# Mutating a minibinder against a Bacillus flavodoxin/nitric oxide synthase

The starting design was an 88-residue minibinder directed at a Bacillus protein annotated as flavodoxin/nitric oxide synthase, of which the sequence below may be one domain.

Target: MNKELSVAIVYDSIFGNTKAIAERISQELRKNCEVIIGSIHNEIDPAQIIDKDLLIIGSPTHGHRPTHEMAIFLNKLRKSEFPLIHIAIFDTRYFMPIWLSGSAAKRMTKRLNKLGFHSICKPESFFVSKWEGPLGPTELDHAEKWAIKIRELLQQI

Starting design: SALMDRMIDIGIEALKGPLDLTEDEEKDMFSFFIEYAAENKNSAEGLAKLRIAVGLLSPARKSRLRAYARKNAKDEDAKRILIEFASQ

The predicted pose of the binder on its target:
Amino acid sequence: MNKELSVAIVYDSIFGNTKAIAERISQELRKNCEVIIGSIHNEIDPAQIIDKDLLIIGSPTHGHRPTHEMAIFLNKLRKSEFPLIHIAIFDTRYFMPIWLSGSAAKRMTKRLNKLGFHSICKPESFFVSKWEGPLGPTELDHAEKWAIKIRELLQQI
Amino acid sequence: SALMDRMIDIGIEALKGPLDLTEDEEKDMFSFFIEYAAENKNSAEGLAKLRIAVGLLSPARKSRLRAYARKNAKDEDAKRILIEFASQ
């Protein structure tokens, strides 16, 4: 019998763009995985993710950083409580050169890898057309493809 | 342009901190500097901002910017300006 893989998706979202990406990833992964998904704003906490195979984390990028509330959430994570969990990280960001906008996903990945968490893949960016959105016209399809890639990588572990 | 003016201000702030870039991302930054220099070569305010931004680059990035500008800058004034600013 194949083991059913379990995924937690946690996100912060200001204008709904990061939420939309998280929801599309969840929709694709639920075809083959058990998925819980929630905003870090009182919808999910670290205790709910302890026994998952994969933690997916998403935040908008502001000033090269995740949201303040996402930074607080990440400070609650301890590798010793999650010895076998893998991570995958994404952000939403304005469509401009990364040296200007930065990437919350790159920053979060660097932080969590330094704490001993294992990234299953490179951090991923999804672009918004303007600060408030909308997402670029192909970004939801991009999210679906990224979810397929993640599922394939997770199955090989 | 108004967009480029906003971008150089954002870029100056980004360059004050650590900035890990791939080769391609660094080339994007250098291409922006070339375009900014060409657009602002007759602007004292624009050139002052460009001098600050280029001055924040590491010596290694300044060296790579000089090489990149020699190869890729089509506006001779912009090329000269960038090579000068990256030689400070």

The binder met the target with its first two helices and the loop between them. Met7 and Ile10 of the first helix rested against the target's Leu100, while Leu19 and Leu21 in the loop and Met29, Phe32 and Phe33 in the second helix surrounded the target's Trp99. The binder's Asp20 formed a salt bridge with target Lys110 and a backbone hydrogen bond to target Lys106, which also paired with the binder's Glu25.

All structures, and all verdicts on whether a mutation strengthened, weakened or maintained binding, came from computation rather than measurement. Each round modified the running best, initially the starting design, and was compared with it.

## Round 1. Leucine in place of Ile10

The binder's Ile10, in the first helix, lay against target Leu100. Leucine in its place was predicted to be neutral and was not kept. It only grazed the target's Met96 and Leu100, suggesting that the original contact contributed little.

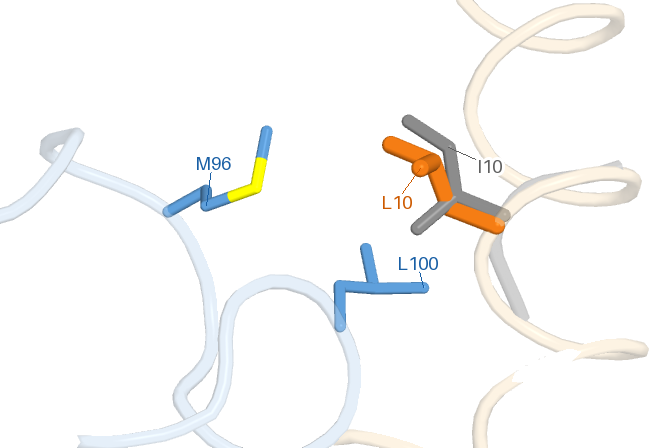
Leucine in place of Ile10 near target Met96 and Leu100, with the old side chain gray, the new one orange and target residues blue. The close-ups each come from a single predicted structure, whose polar contacts are dashed; a bond that most other predictions lack is treated as absent in the text.

## Round 2. Phenylalanine in place of Ile10

Phenylalanine next replaced the same isoleucine beside target Leu100. The prediction showed little difference, and the running best stood. The ring met target Met96 and Pro97, and the binder shifted, gaining contacts with target Phe95 while Leu19 left target Trp99. Gains and losses may have cancelled.

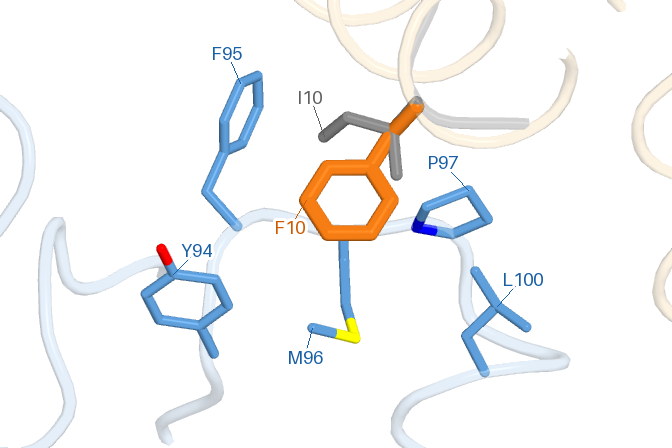
Phenylalanine in place of Ile10 with target Tyr94, Phe95, Met96, Pro97 and Leu100, the old binder laid onto the new pose.

## Round 3. Arginine in place of Gly11

Gly11, in the binder's first helix, just brushed the target's Trp99 and Leu100. With arginine there, the design came out far behind in the prediction and was discarded. No reliable binding arrangement emerged, probably because a long, charged side chain could not fit so close to these hydrophobic residues.

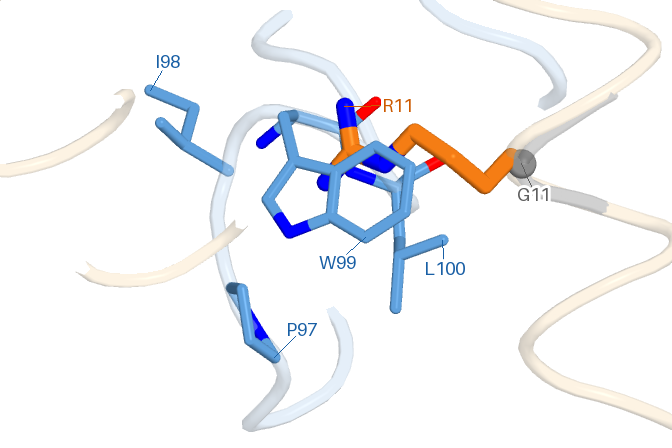
Arginine in place of Gly11 with target Pro97, Ile98, Trp99 and Leu100, the variant laid onto the earlier pose.

## Round 4. Leucine in place of Phe32

Leucine replaced the binder's Phe32, a second-helix residue pressed against target Trp99. The variant was predicted to bind worse and was dropped. Its placement on the target was uncertain, but leucine plausibly covered the tryptophan less well than a broad aromatic ring.

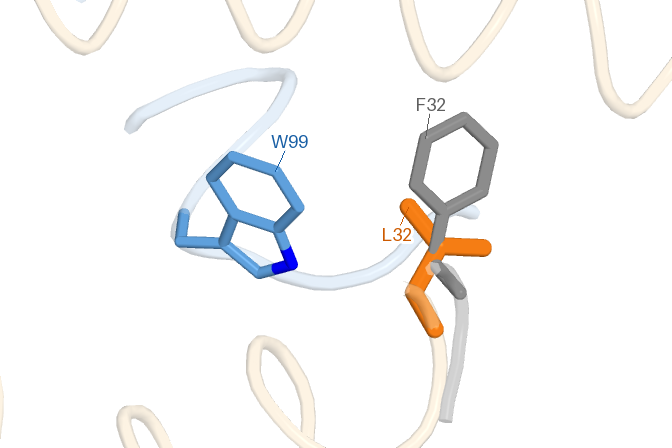
Leucine in place of Phe32 beside target Trp99.

## Round 5. Isoleucine in place of Thr22

Thr22, in the binder's loop, had no consistent contact with the target. Isoleucine in its place was expected to enhance affinity greatly, and this design became the running best.

Ile22 leaned on target Arg107, and the binder repositioned. Met7 reached target Pro97, Leu15 reached target Trp99, and Asp20 paired with target Arg65, while the earlier salt bridges to target Lys106 and Lys110 disappeared. An arginine's hydrocarbon stem can support a nonpolar neighbor, so isoleucine may have anchored the loop in a better overall fit.

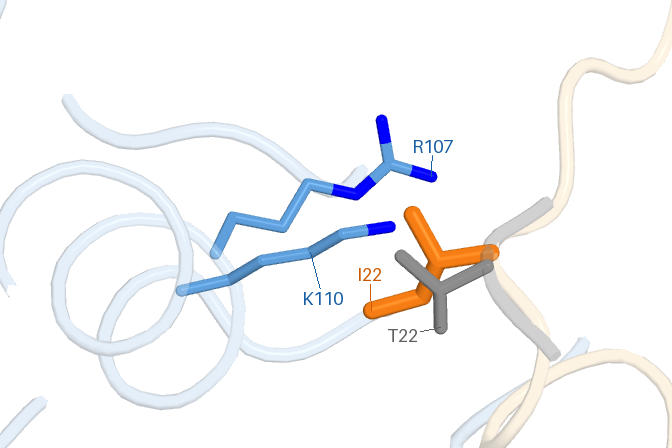
Isoleucine in place of Thr22 with target Arg107 and Lys110, the old binder laid onto the new pose.

## Round 6. Glutamate in place of Asp28

The binder's Asp28, in the second helix, touched target Ile98 and Trp99 and hydrogen-bonded to their backbone. Glutamate in its place underperformed by a wide margin in silico and was rejected. It still touched Ile98, but the hydrogen bonds were gone, and the binder's Leu15 and Phe33 lost contact with Trp99. The extra methylene probably pushed the carboxylate out of bonding position.

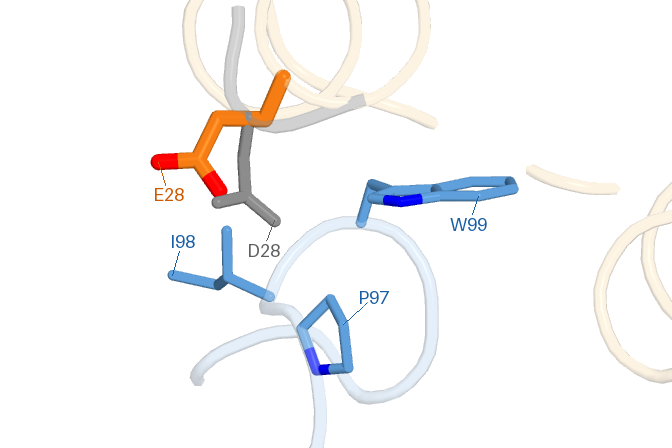
Glutamate in place of Asp28 with target Pro97, Ile98 and Trp99.

## Round 7. Leucine in place of Met7

Leucine replaced Met7 in the binder's first helix, which by then touched target Met96, Pro97 and Leu100. This mutation was predicted to be beneficial and entered the running best. Leu7 retained only Pro97 and Leu100, so the contacts did not explain the gain.

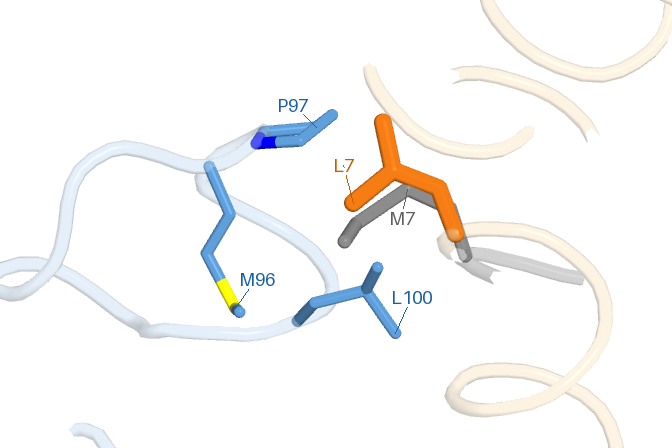
Leucine in place of Met7 with target Met96, Pro97 and Leu100.

## Round 8. Asparagine in place of Asp28

Asparagine replaced the binder's Asp28, the hydrogen-bonding partner of the backbone at target Ile98 and Trp99. The two designs came out about level in the prediction, so aspartate stayed. Asn28 preserved those bonds and touched target Pro97 and Ile98. Set beside the glutamate result, this suggested that length mattered more here than charge.

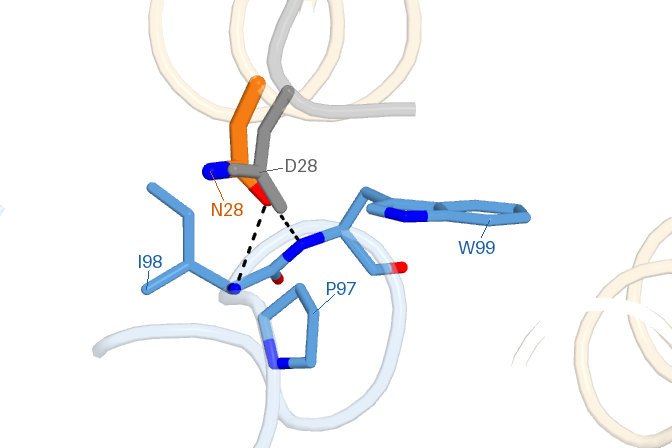
Asparagine in place of Asp28 with target Pro97, Ile98 and Trp99.

## Round 9. Tryptophan in place of Ile10, asparagine in place of Asp20

Tryptophan replaced the binder's Ile10, next to target Leu100, and asparagine replaced loop residue Asp20, which had a salt bridge to target Arg65 and a backbone hydrogen bond to target Arg107. Together they were expected to reduce affinity, and neither was kept. Trp10 moved to target Met96, while Asn20 retained only the hydrogen bond. Either the added bulk or the lost charge could have been responsible.

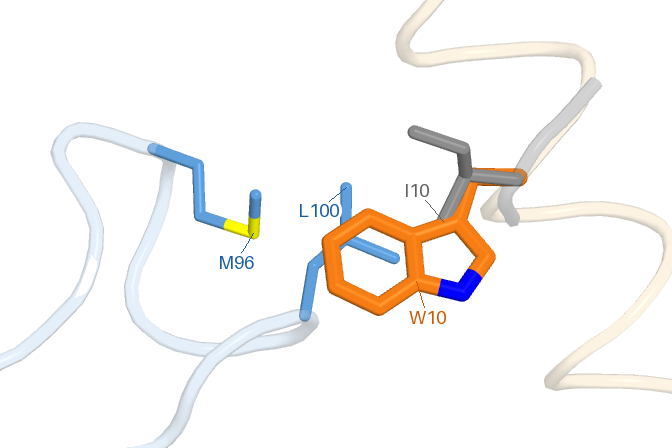
Tryptophan in place of Ile10 with target Met96 and Leu100.

## Round 10. Aspartate in place of Glu25

Glu25, in the binder's second helix, touched target His64 and Ile98 and formed a salt bridge with target Arg107. The design with aspartate there came out behind in the prediction and was set aside. Asp25 kept Ile98 but paired with target Lys106. Arg107 took up the binder's Asp20 and lost its contact with Ile22, a loss that may have outweighed the new pairings.

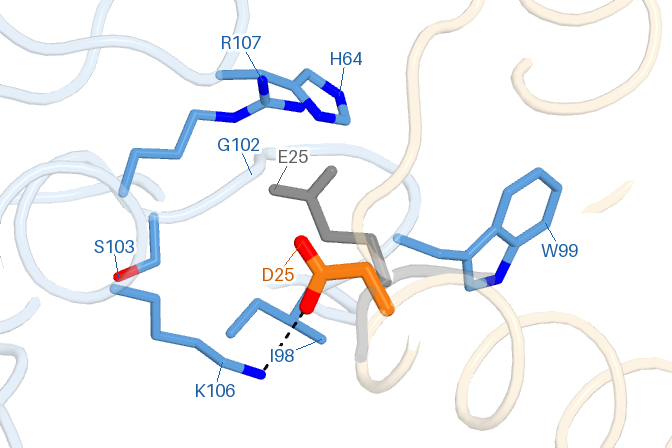
Aspartate in place of Glu25 with target His64, Ile98, Trp99, Gly102, Ser103, Lys106 and Arg107.

## Round 11. Histidine in place of Ile10

Histidine replaced the binder's Ile10, still adjacent to target Leu100. The mutation was predicted to be strongly deleterious and was not retained. His10 found no lasting partner, and the binder moved, taking Leu7 off target Pro97 and both Leu15 and Leu19 off target Trp99. Since leucine and phenylalanine had been tolerated, polarity was the likelier problem.

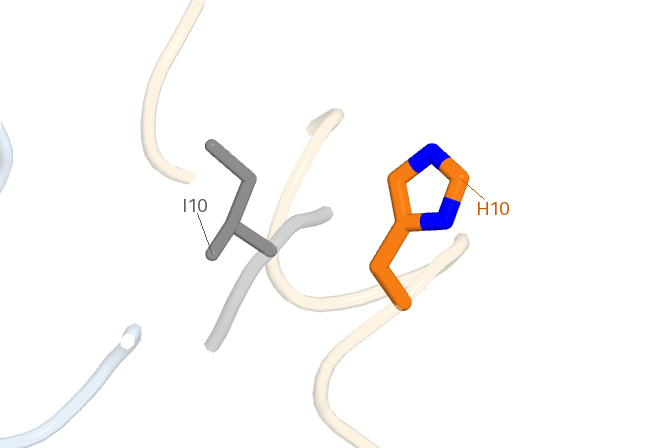
Histidine in place of Ile10, the old binder laid onto the new pose, with no target residue near enough to draw.

## Round 12. Tryptophan in place of Leu7, asparagine in place of Asp28

Tryptophan replaced the binder's Leu7, which contacted target Pro97 and Leu100, and asparagine replaced Asp28, bonded to the backbone of target Ile98 and Trp99. The pair outperformed the running best in silico, and both were carried forward.

Trp7 spanned target Met96, Pro97 and Leu100, Asn28 maintained the hydrogen bonds, and the binder's Leu21 came against Trp99. Asparagine alone had been neutral in the same design, so the gain probably came from the large indole covering more nonpolar surface, although cooperation between the two remained possible.

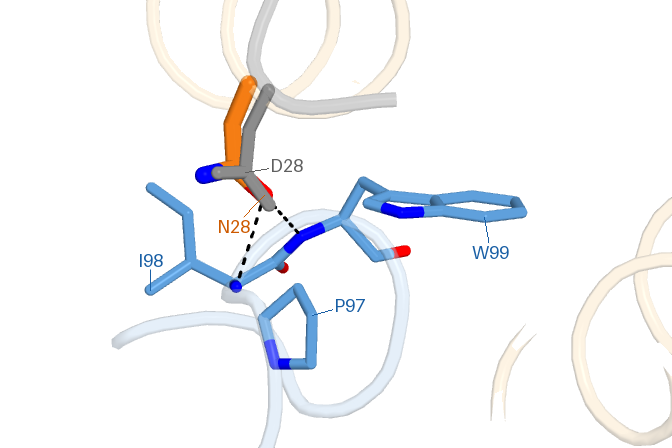
Asparagine in place of Asp28 with target Pro97, Ile98 and Trp99.

## Round 13. Tyrosine in place of Glu25, arginine in place of Phe32

In the binder's second helix, tyrosine replaced Glu25, which contacted target His64, Ile98 and Arg107, and arginine replaced Phe32, which lay against target Pro97 and Trp99. The variant was predicted to bind far worse and was discarded. It could not be placed on the target with confidence. Removing a salt bridge and putting a charge into a hydrophobic contact were both plausible causes, which this round could not separate.

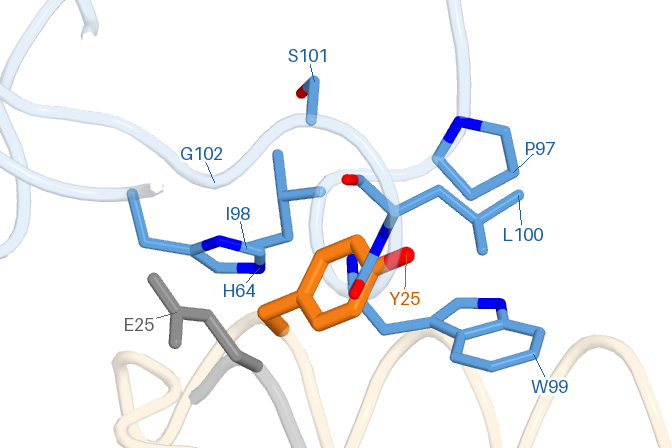
Tyrosine in place of Glu25 with target His64 and Pro97 through Gly102, the variant laid onto the earlier pose.

## Round 14. Aspartate in place of Glu25

Aspartate again replaced the binder's Glu25, the partner of target His64, Ile98 and Arg107, now in a design carrying Trp7 and Asn28. It came out ahead in the prediction and joined the running best.

As before, Asp25 paired with target Lys106 and Asp20 with Arg107. This time, however, Ile22 stayed against Arg107, and the binder's Glu23 also formed a salt bridge with Lys106. The shorter acid apparently helped when the loop could rearrange its charges while keeping its nonpolar anchor.

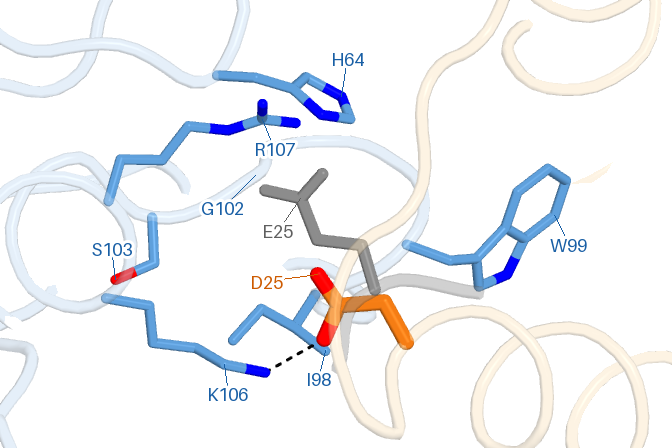
Aspartate in place of Glu25 with target His64, Ile98, Trp99, Gly102, Ser103, Lys106 and Arg107.

## Round 15. Methionine in place of Leu21

Methionine replaced Leu21, a binder loop residue resting on target Trp99. The variant underperformed in silico, so leucine remained. Met21 made no stable target contact, and the binder's Glu23 lost target Lys106, although some contacts formed elsewhere. The branched leucine may have held the loop more firmly than flexible methionine.

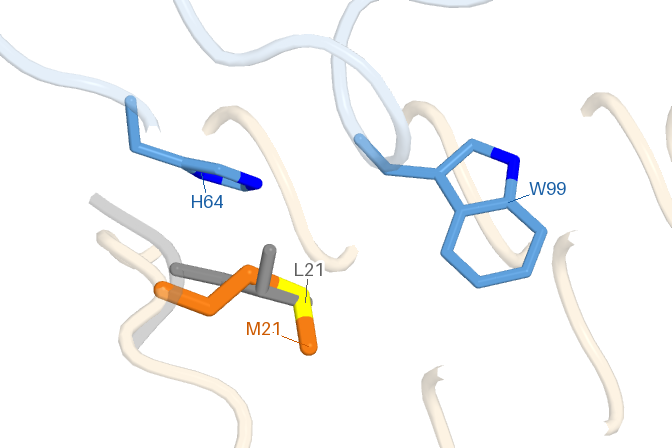
Methionine in place of Leu21 with target His64 and Trp99.

## Round 16. Leucine in place of Gly11, aspartate in place of Ile22

Leucine replaced the binder's Gly11, in glancing contact with target Trp99 and Leu100, and aspartate replaced Ile22, which lay along target Lys106 and Arg107. The combination was expected to reduce affinity sharply and was rejected. No dependable complex was modelled. Crowding at position 11 and loss of the nonpolar anchor at 22 both fitted earlier rounds, but neither was isolated.

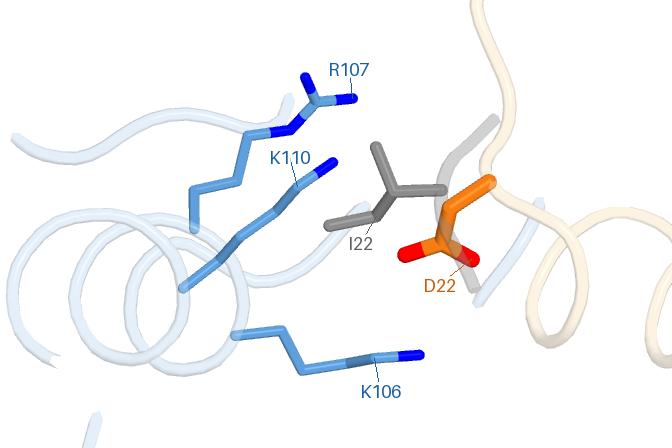
Aspartate in place of Ile22 with target Lys106, Arg107 and Lys110, the variant laid onto the earlier pose.

## The final design and what the target favored

The best design overall, from round 14, carried Trp7, Ile22, Asp25 and Asn28. It was predicted to bind far better than the starting design, and its interface was modelled with confidence.

Final design: SALMDRWIDIGIEALKGPLDLIEDDEKNMFSFFIEYAAENKNSAEGLAKLRIAVGLLSPARKSRLRAYARKNAKDEDAKRILIEFASQ

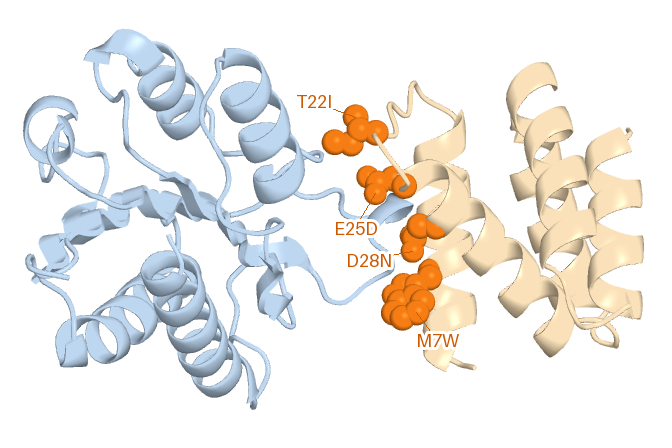
The whole final complex, target pale blue and binder pale orange, with side chains that differ from the start as orange spheres.

The predictions favored hydrophobic enclosure of the target's Trp99 by binder positions 15, 19, 21, 29, 32 and 33, with leucine preferred to methionine at 21 and phenylalanine to leucine at 32. They also favored a large aromatic residue at 7, across target Phe95, Met96, Pro97 and Leu100, and a short hydrogen-bonding side chain at 28, asparagine or aspartate, against the backbone of target Ile98 and Trp99.

At the target's Lys106 and Arg107, the preferred arrangement was a nonpolar isoleucine at binder position 22 flanked by acids, with Asp20 pairing with the arginine and Glu23, Asp24 and Asp25 with the lysine. The best length for the acid at 25 depended on the rest of the design. The predictions argued against enlarging the binder's Gly11, placing polar histidine at 10, lengthening residue 28 to glutamate, or giving up the aromatic ring at 32.